# Side-chain replacements in a minibinder against an SRPBCC family protein

The target was an SRPBCC family protein from Gammaproteobacteria.

Target sequence: MPSKQPTTERSRRHFEREQRIRAAPAAVFPLLCPVREYDWIPEWECRLVYTKSGIAESGCIFQTDREADDGIDTWVISRHEPNRAIAFVRVNKLRVMLYEIELEPLGEDASRLTWRQTVTALDERGDRHVDALREEDFAQTVAKLEALLNDYLG

Starting minibinder sequence: MSKIEKLDEIYKKIMNEFKKMFKSLHALRPILSGEEFLKVFEIIKELSKAQVIMMKIYKEVRKRLSQ

The two are predicted to dock like this:
Amino acid sequence: MPSKQPTTERSRRHFEREQRIRAAPAAVFPLLCPVREYDWIPEWECRLVYTKSGIAESGCIFQTDREADDGIDTWVISRHEPNRAIAFVRVNKLRVMLYEIELEPLGEDASRLTWRQTVTALDERGDRHVDALREEDFAQTVAKLEALLNDYLG
Amino acid sequence: MSKIEKLDEIYKKIMNEFKKMFKSLHALRPILSGEEFLKVFEIIKELSKAQVIMMKIYKEVRKRLSQ
């Protein structure tokens, strides 16, 4: 019988949460941008690597160095559909995160935002990191961002 | 008016001015070249840092006045 090495399968987690923002998608969407996040996320800091327009756009690249993320994250905006959707590929030494935000109007003056993350480990150290991620922590983060957006827009 | 009430009132005014300045700086983007806007972006970063400092001062002073 032939010997087979098992296929290595890395840890992977999926999270999804919704927000209700008290503004139409056209007012909210421009704020989902590494340049605009300085306006409404306290202590937000990034290094712009590439953007032709000076703001978020498809193919925009920026970096963050947050203590909680265990090193430098590189972000690529992989989808940029004004007022409808923005998506990121966010990478560090431990994991790749696919991050998507979709916007839907709720009447004239409100939006439903759906935040999705899929996190995949890159190695055994990443497996431990990804396995430790909790839905409750993601939910708390999304709720904090909801409050910050509503405060800024209010 | 108590010191806490006066502090809260002035703080709200200051935070509203930060918000207005952010909005005004971003309103320059369609007028400016990308290179020119990158210079304005440096101002936006410094403004954000100043806002955080003001938030921390407010929290500390309000705590002291509440003791």
């Amino acid at each position: 019988m032939p010997s087979k090495q098992p296929t290595t399968e890395r840890s992977r987690r999926h999270f999804e949460r919704e927000q209700r923002i008290r503004a139409a998608p056209a007012a909210v969407f421009p704020l989902l941008c590494p340049v605009r996040e300085y306006d409404w996320i306290p202590e937000w800091e990034c290094r712009l690597v590439y953007t032709k327009s000076g703001i978020a756009e498809s193919g925009c690249i920026f970096q963050t160095d947050r203590e909680a993320d265990d090193g430098i994250d590189t972000w690529v905006i992989s989808r940029h559909e004004p007022n409808r959707a923005i998506a990121f590929v966010r990478v560090n030494k431990l994991r790749v995160m696919l991050y998507e935000i979709e916007l839907e109007p709720l009447g004239e003056d409100a939006s439903r935002l759906t935040w999705r993350q899929t996190v995949t480990a890159l190695d055994e150290r990443g497996d431990r990191h990804v396995d430790a991620l909790r839905e409750e922590d993601f939910a708390q983060t999304v709720a904090k961002l909801e409050a910050l957006l509503n405060d800024y827009l209010g | 008016m108590s010191k806490i009430e006066k502090l809260d009132e002035i703080y709200k005014k200051i935070m509203n001015e930060f918000k207005k300045m952010f909005k005004s700086l971003h309103a320059l983007r369609p007028i400016l070249s990308g290179e020119e806007f990158l210079k304005v972006f440096e101002i936006i970063k410094e403004l954000s840092k100043a806002q955080v400092i003001m938030m921390k001062i407010y929290k500390e002073v309000r705590k002291r006045l509440s003791q």

All structures and binding effects were computed rather than measured, and may be mistaken.

1. Lys23→Val, Arg29→Gln, Phe41→Ser and Lys45→His together were a predicted loss for binding, and the starting design remained the running best. In binder helix 2, Phe41 had lain against target Val35, Tyr38 and Leu48, whereas the small serine reached only Val35. His45 added a hydrogen bond to target Glu45, and in helix 1, Gln29 added one to the backbone of target Ser53, while Val23 remained marginal. Binder Lys19 lost its bond to the target Asp151 backbone. The new bonds apparently did not offset the losses, but no single replacement could be blamed.

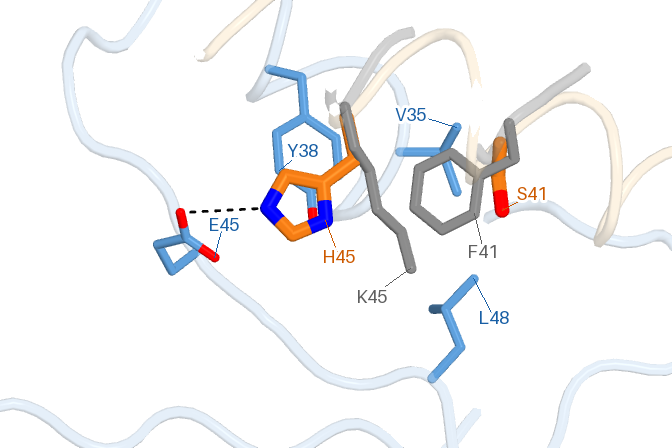
Phe41→Ser and Lys45→His near target Val35, Tyr38, Glu45 and Leu48, with old side chains in gray, new ones in orange and target residues in blue. Here and below, any dashes link polar atoms that lie close in one sampled model; a bond that most other predictions lack is treated as absent in the text.

2. With Phe22→His, Phe41→Tyr, Ile44→Leu and Lys56→Arg, the predicted interface was far poorer than that of the running best. The mutant could not be placed reliably on the target, so its contacts were unknown. Phe22 had rested on target Asp39, Phe41 had covered a largely hydrophobic patch, Ile44 had grazed the target, and Lys56 had formed a salt bridge with target Glu43. Fairly conservative replacements were thus not tolerated in combination.

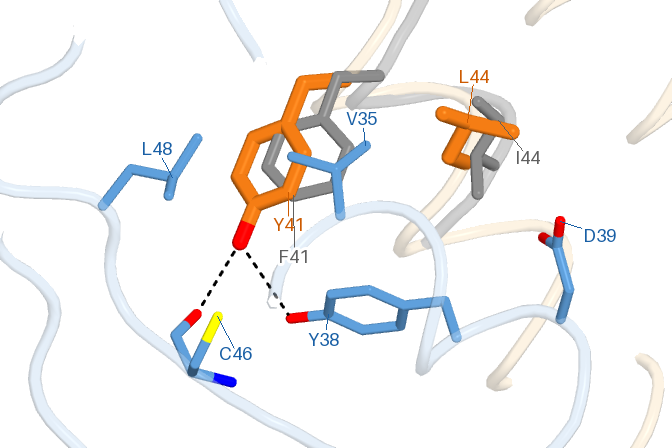
Phe41→Tyr and Ile44→Leu near target Val35, Tyr38, Asp39 and Leu48.

3. Judged against the running best, the Ser48→Met mutant had a much looser predicted hold on the target, with no dependable binding arrangement. Ser48, in binder helix 2, had sat against target Tyr38 and hydrogen-bonded to its backbone. Methionine is longer and has no hydroxyl, so it probably both crowded this close approach and removed the bond.

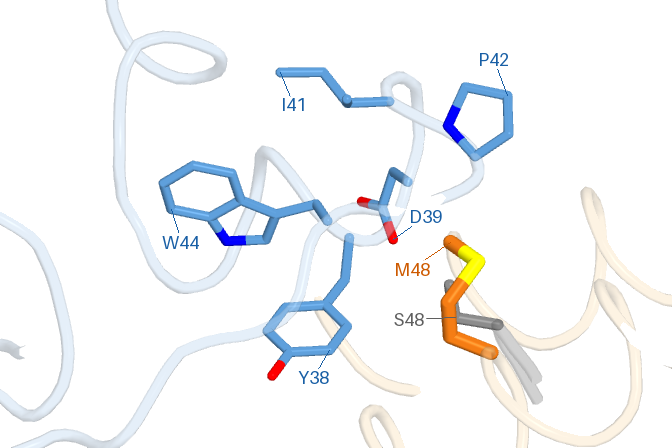
Ser48→Met near target Tyr38, Asp39, Pro42 and Trp44.

4. For the Lys19→Asn mutant, predicted binding persisted essentially unchanged, and the replacement was not adopted. Lys19, in binder helix 1, had hydrogen-bonded to the backbone of target Asp151 and Tyr152. The shorter asparagine lost both bonds but still lay against Tyr152. The bonds appeared to contribute little, perhaps because water competes well for a flexible lysine.

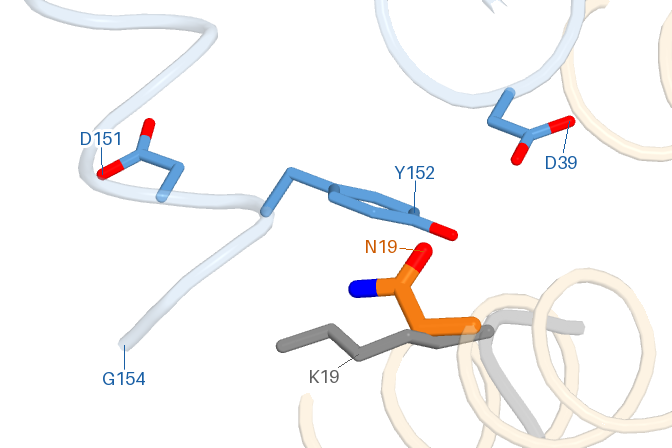
Lys19→Asn near target Asp151 and Tyr152.

5. According to the model, Lys23→Glu likely enhanced binding, and this mutant became the running best. The lysine in binder helix 1 had only brushed target Tyr152. Glutamate formed a salt bridge with target Arg36 and both leaned on and hydrogen-bonded to Tyr152. The charge reversal plausibly turned an unfavorable neighbor of the arginine into a partner.

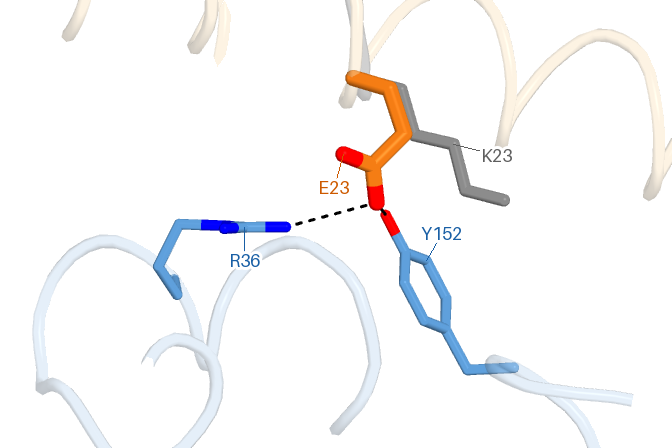
Lys23→Glu near target Arg36 and Tyr152.

6. By the model's reckoning, the Ser48→Thr mutant was a far weaker binder than the running best, and its position on the target was uncertain. Threonine retains a hydroxyl that could, in principle, bond to the target Tyr38 backbone, but it adds a methyl branch and is less suited to a helix. Together with the methionine result, this suggested that the site had little room for anything larger than serine.

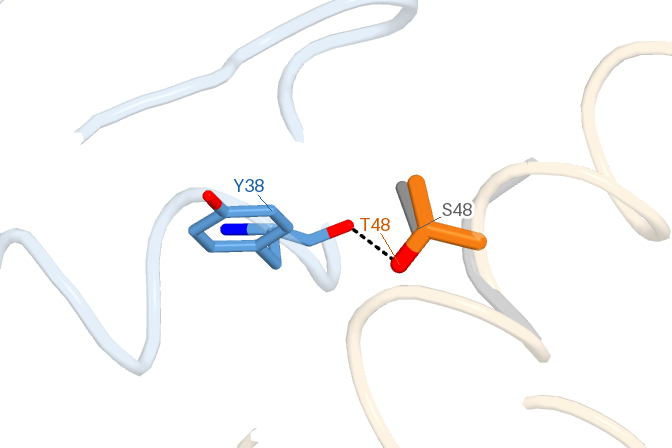
Ser48→Thr near target Tyr38.

7. Gln51→Lys was a predicted gain for binding and was carried forward. The glutamine in binder helix 2 had made only glancing contact with target Asp39, whereas lysine hydrogen-bonded to that residue's backbone. Binder Lys19 also picked up a bond to the backbone of target Leu153. A long, positively charged donor probably suited this acidic neighborhood, although no salt bridge was seen.

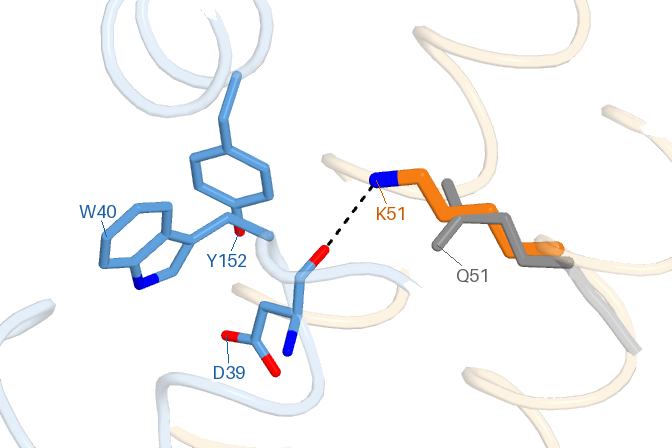
Gln51→Lys near target Asp39, Trp40 and Tyr152.

8. With Phe22→Arg, the predicted interface was much worse than that of the running best. Like the phenylalanine in binder helix 1, arginine lay against target Asp39, and it added a salt bridge to that residue and a hydrogen bond to the target Tyr38 backbone. Elsewhere, binder His26 lost contact with target Val35, Lys19 lost its bond to target Leu153, and Phe37 gained contact with target Gly54 and Ile55. These contacts did not readily explain so large a decline. Burying a charge in place of a rigid aromatic ring may have cost more than the new bonds returned.

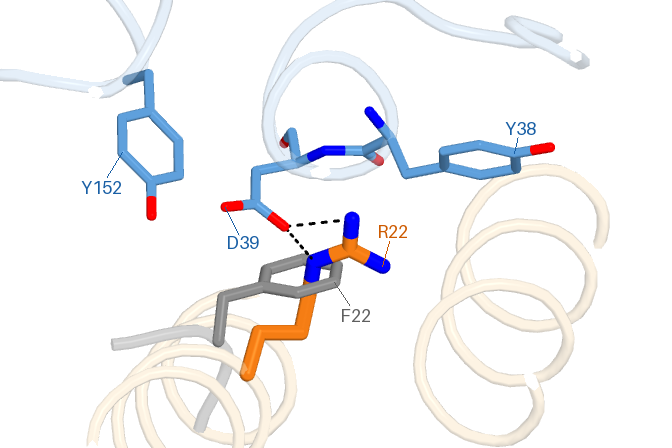
Phe22→Arg near target Tyr38, Asp39 and Tyr152.

9. The mutant combining Lys19→Asp, Phe22→Gln, Phe41→Met and Val52→Ala had a far looser modelled hold than the running best. Asp19 still touched target Tyr152 but made no backbone bonds, and Gln22 stayed against target Asp39. Met41 no longer reached target Leu48, and Ala52 gave up the valine's contact with the target loop at Pro42 and Glu43. Thinner packing at several sites was a plausible cause, as was the added negative charge near target Asp151.

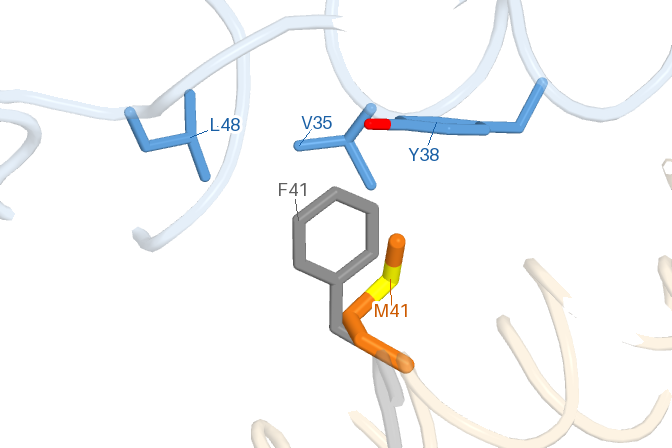
Phe41→Met near target Val35, Tyr38 and Leu48.

10. With Phe22→Asn, Arg29→Pro, Lys45→Tyr and Ser48→Trp, predicted binding deteriorated sharply, and no trustworthy complex emerged. The original residues had contacted target Asp39 (from Phe22), Ile55 (from Arg29) and Tyr38 (from Lys45 and Ser48). Tryptophan was unlikely to fit where threonine had been rejected, and proline could have distorted helix 1, but these effects were not separated.

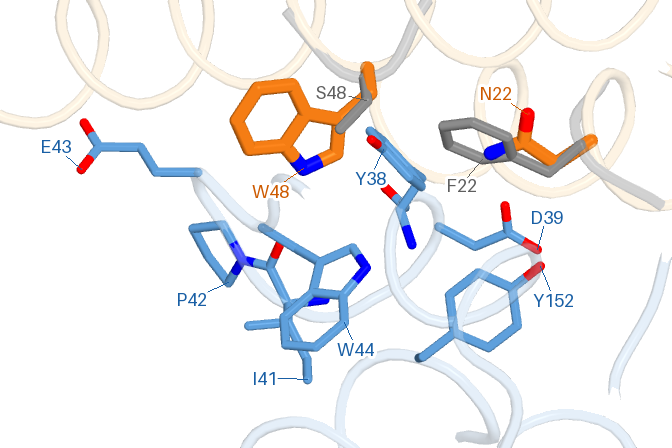
Ser48→Trp and Phe22→Asn, overlaid on the earlier design's pose, near target Tyr38, Asp39, Pro42 and Tyr152.

11. In the model, Met15→Ser, Lys19→Asn, Phe41→Leu and Val52→Thr together likely enhanced binding, and all four entered the running best. Thr52, similar to valine in shape but bearing a hydroxyl, exchanged packing against target Pro42 and Glu43 for a hydrogen bond to the Glu43 backbone. In helix 1, Ser15 lightly touched target Asp151, where methionine had made no lasting contact, and Asn19 kept only the contact with target Tyr152. Leu41 merely skimmed target Val35 and Leu48, so the phenylalanine's broad coverage was dispensable in this setting. The Thr52 bond was a possible source of the gain, but only Lys19→Asn had been tested alone, with little effect.

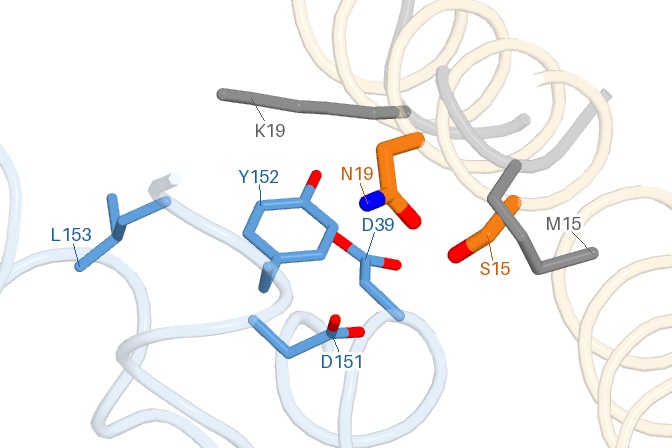
Lys19→Asn and Met15→Ser near target Asp151, Tyr152 and Leu153.

12. The Lys51→His mutant was computed to be a much weaker binder than the running best. Histidine lost the hydrogen bond to the target Asp39 backbone and made no persistent contact in its place. Shorter, stiffer and mostly uncharged, it probably could not reproduce the lysine's reach. This agreed with the earlier advantage of lysine over glutamine.

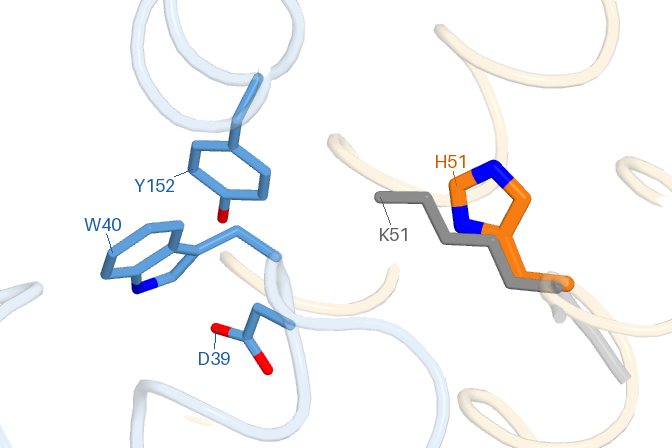
Lys51→His near target Asp39, Trp40 and Tyr152.

13. Asn19→Gln, Phe22→Ala, Glu23→Arg and Arg29→Ala, all in binder helix 1, amounted to a large predicted loss for binding. Gln19 gained a bond to the target Tyr152 backbone, but Ala22 scarcely reached target Asp39. Arg23 lost the glutamate's interactions with target Arg36 and Tyr152, and Ala29 lost the arginine's contact with target Ile55 and its bond to the Ser53 backbone. Binder His26 also stopped bonding to target Arg36. Charge repulsion at position 23 may have contributed, alongside the two truncations.

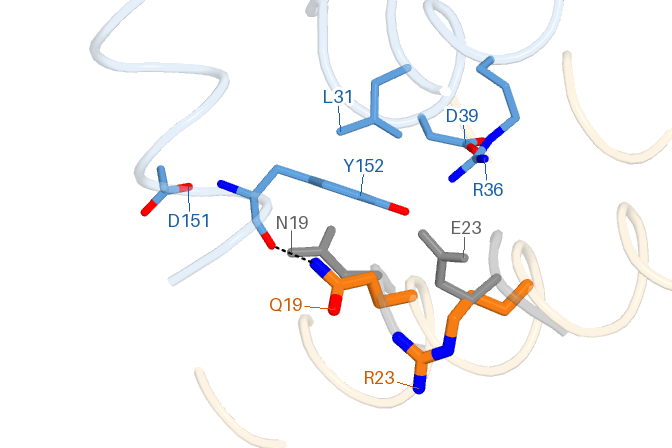
Asn19→Gln and Glu23→Arg near target Arg36, Asp151 and Tyr152.

14. With Ser15→Tyr, His26→Asn, Ser48→Tyr and Lys51→Arg, the predicted interface fell far below that of the running best, and the model found no convincing placement. His26, in binder helix 1, had nestled against target Val35 and Arg36 while hydrogen-bonding to Arg36 and Asp39, a dual role that the smaller asparagine might not fill. The bonds from binder Ser48 and Lys51 were also at stake. Given the earlier results, tyrosine at position 48 might have been enough to cause the decline.

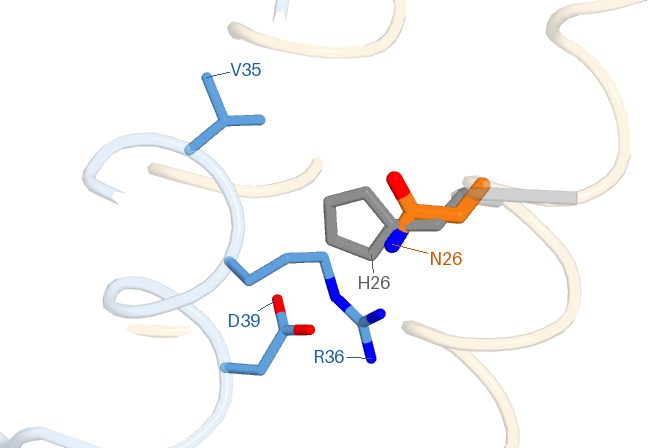
His26→Asn, overlaid on the earlier design's pose, near target Val35, Arg36 and Asp39.

15. The mutant carrying Asn19→Arg, His26→Tyr, Phe37→Met and Ser48→Pro had a much looser predicted hold than the running best, again without a reliable binding mode. Asn19 had rested on target Tyr152, and Phe37, in helix 2, had only grazed target Val35. Proline would remove the Ser48 hydroxyl and probably kink helix 2, while tyrosine could disturb the His26 bonds. Because position 48 also changed, the result said little about the other three sites.

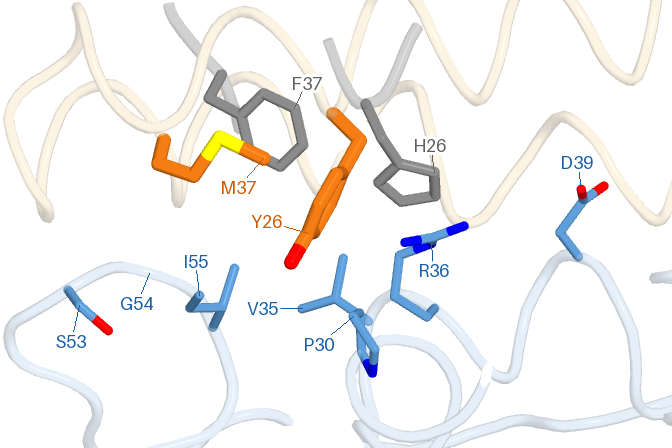
His26→Tyr and Phe37→Met near target Val35, Arg36, Asp39 and Ile55.

16. For the Thr52→Arg mutant, binding probably deteriorated in the model, and the running best was retained. Arginine lay along target Pro42 and Glu43 and bonded to the Pro42 backbone instead of the Glu43 backbone, without forming a salt bridge. Its broader contact did not account for the decline. A compact side chain may simply be less costly to fix against this loop.

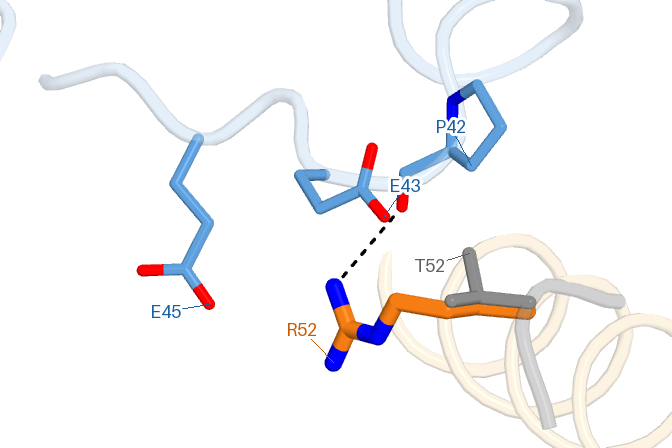
Thr52→Arg near target Pro42, Glu43 and Glu45.

The best design overall was mutant 11, which carried Met15→Ser, Lys19→Asn, Lys23→Glu, Phe41→Leu, Gln51→Lys and Val52→Thr. It was predicted to bind far better than the starting design, and its interface was modelled with confidence.

Final minibinder sequence: MSKIEKLDEIYKKISNEFNKMFESLHALRPILSGEEFLKVLEIIKELSKAKTIMMKIYKEVRKRLSQ

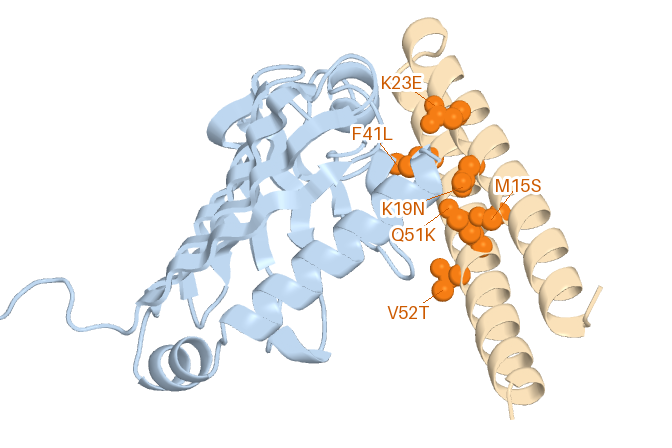
The final complex, with the target in pale blue, the binder in pale orange and side chains that differ from the start as orange spheres.

The predictions favored a binder that gripped the helical target segment from Val35 to Asp39 with two helices. In binder helix 1, they favored an aromatic Phe22 against target Asp39 and an acidic Glu23 pairing with target Arg36 and Tyr152. His26 bridged target Arg36 and Asp39, and Arg29 reached the target loop at Ser53 and Ile55, although neither was replaced alone. In helix 2, the predictions favored a small Ser48 at the target Tyr38 backbone, a long, basic Lys51 at the Asp39 backbone and a compact, polar Thr52 at the Glu43 backbone. Binder Lys45 on target Tyr38, Met55 on target Pro42 and Lys56 paired with target Glu43 completed the interface, but their importance was not isolated. Position 19 accepted lysine or asparagine, and position 41 accepted leucine in combination with other replacements.

Above all, the predictions argued against replacing binder Ser48 with anything larger, even threonine. They also disfavored giving up Phe22, a positive charge at position 23, histidine at 51 and arginine at 52. Additional hydrogen bonds or salt bridges did not by themselves ensure better predicted binding, which appeared to depend equally on side-chain size and shape.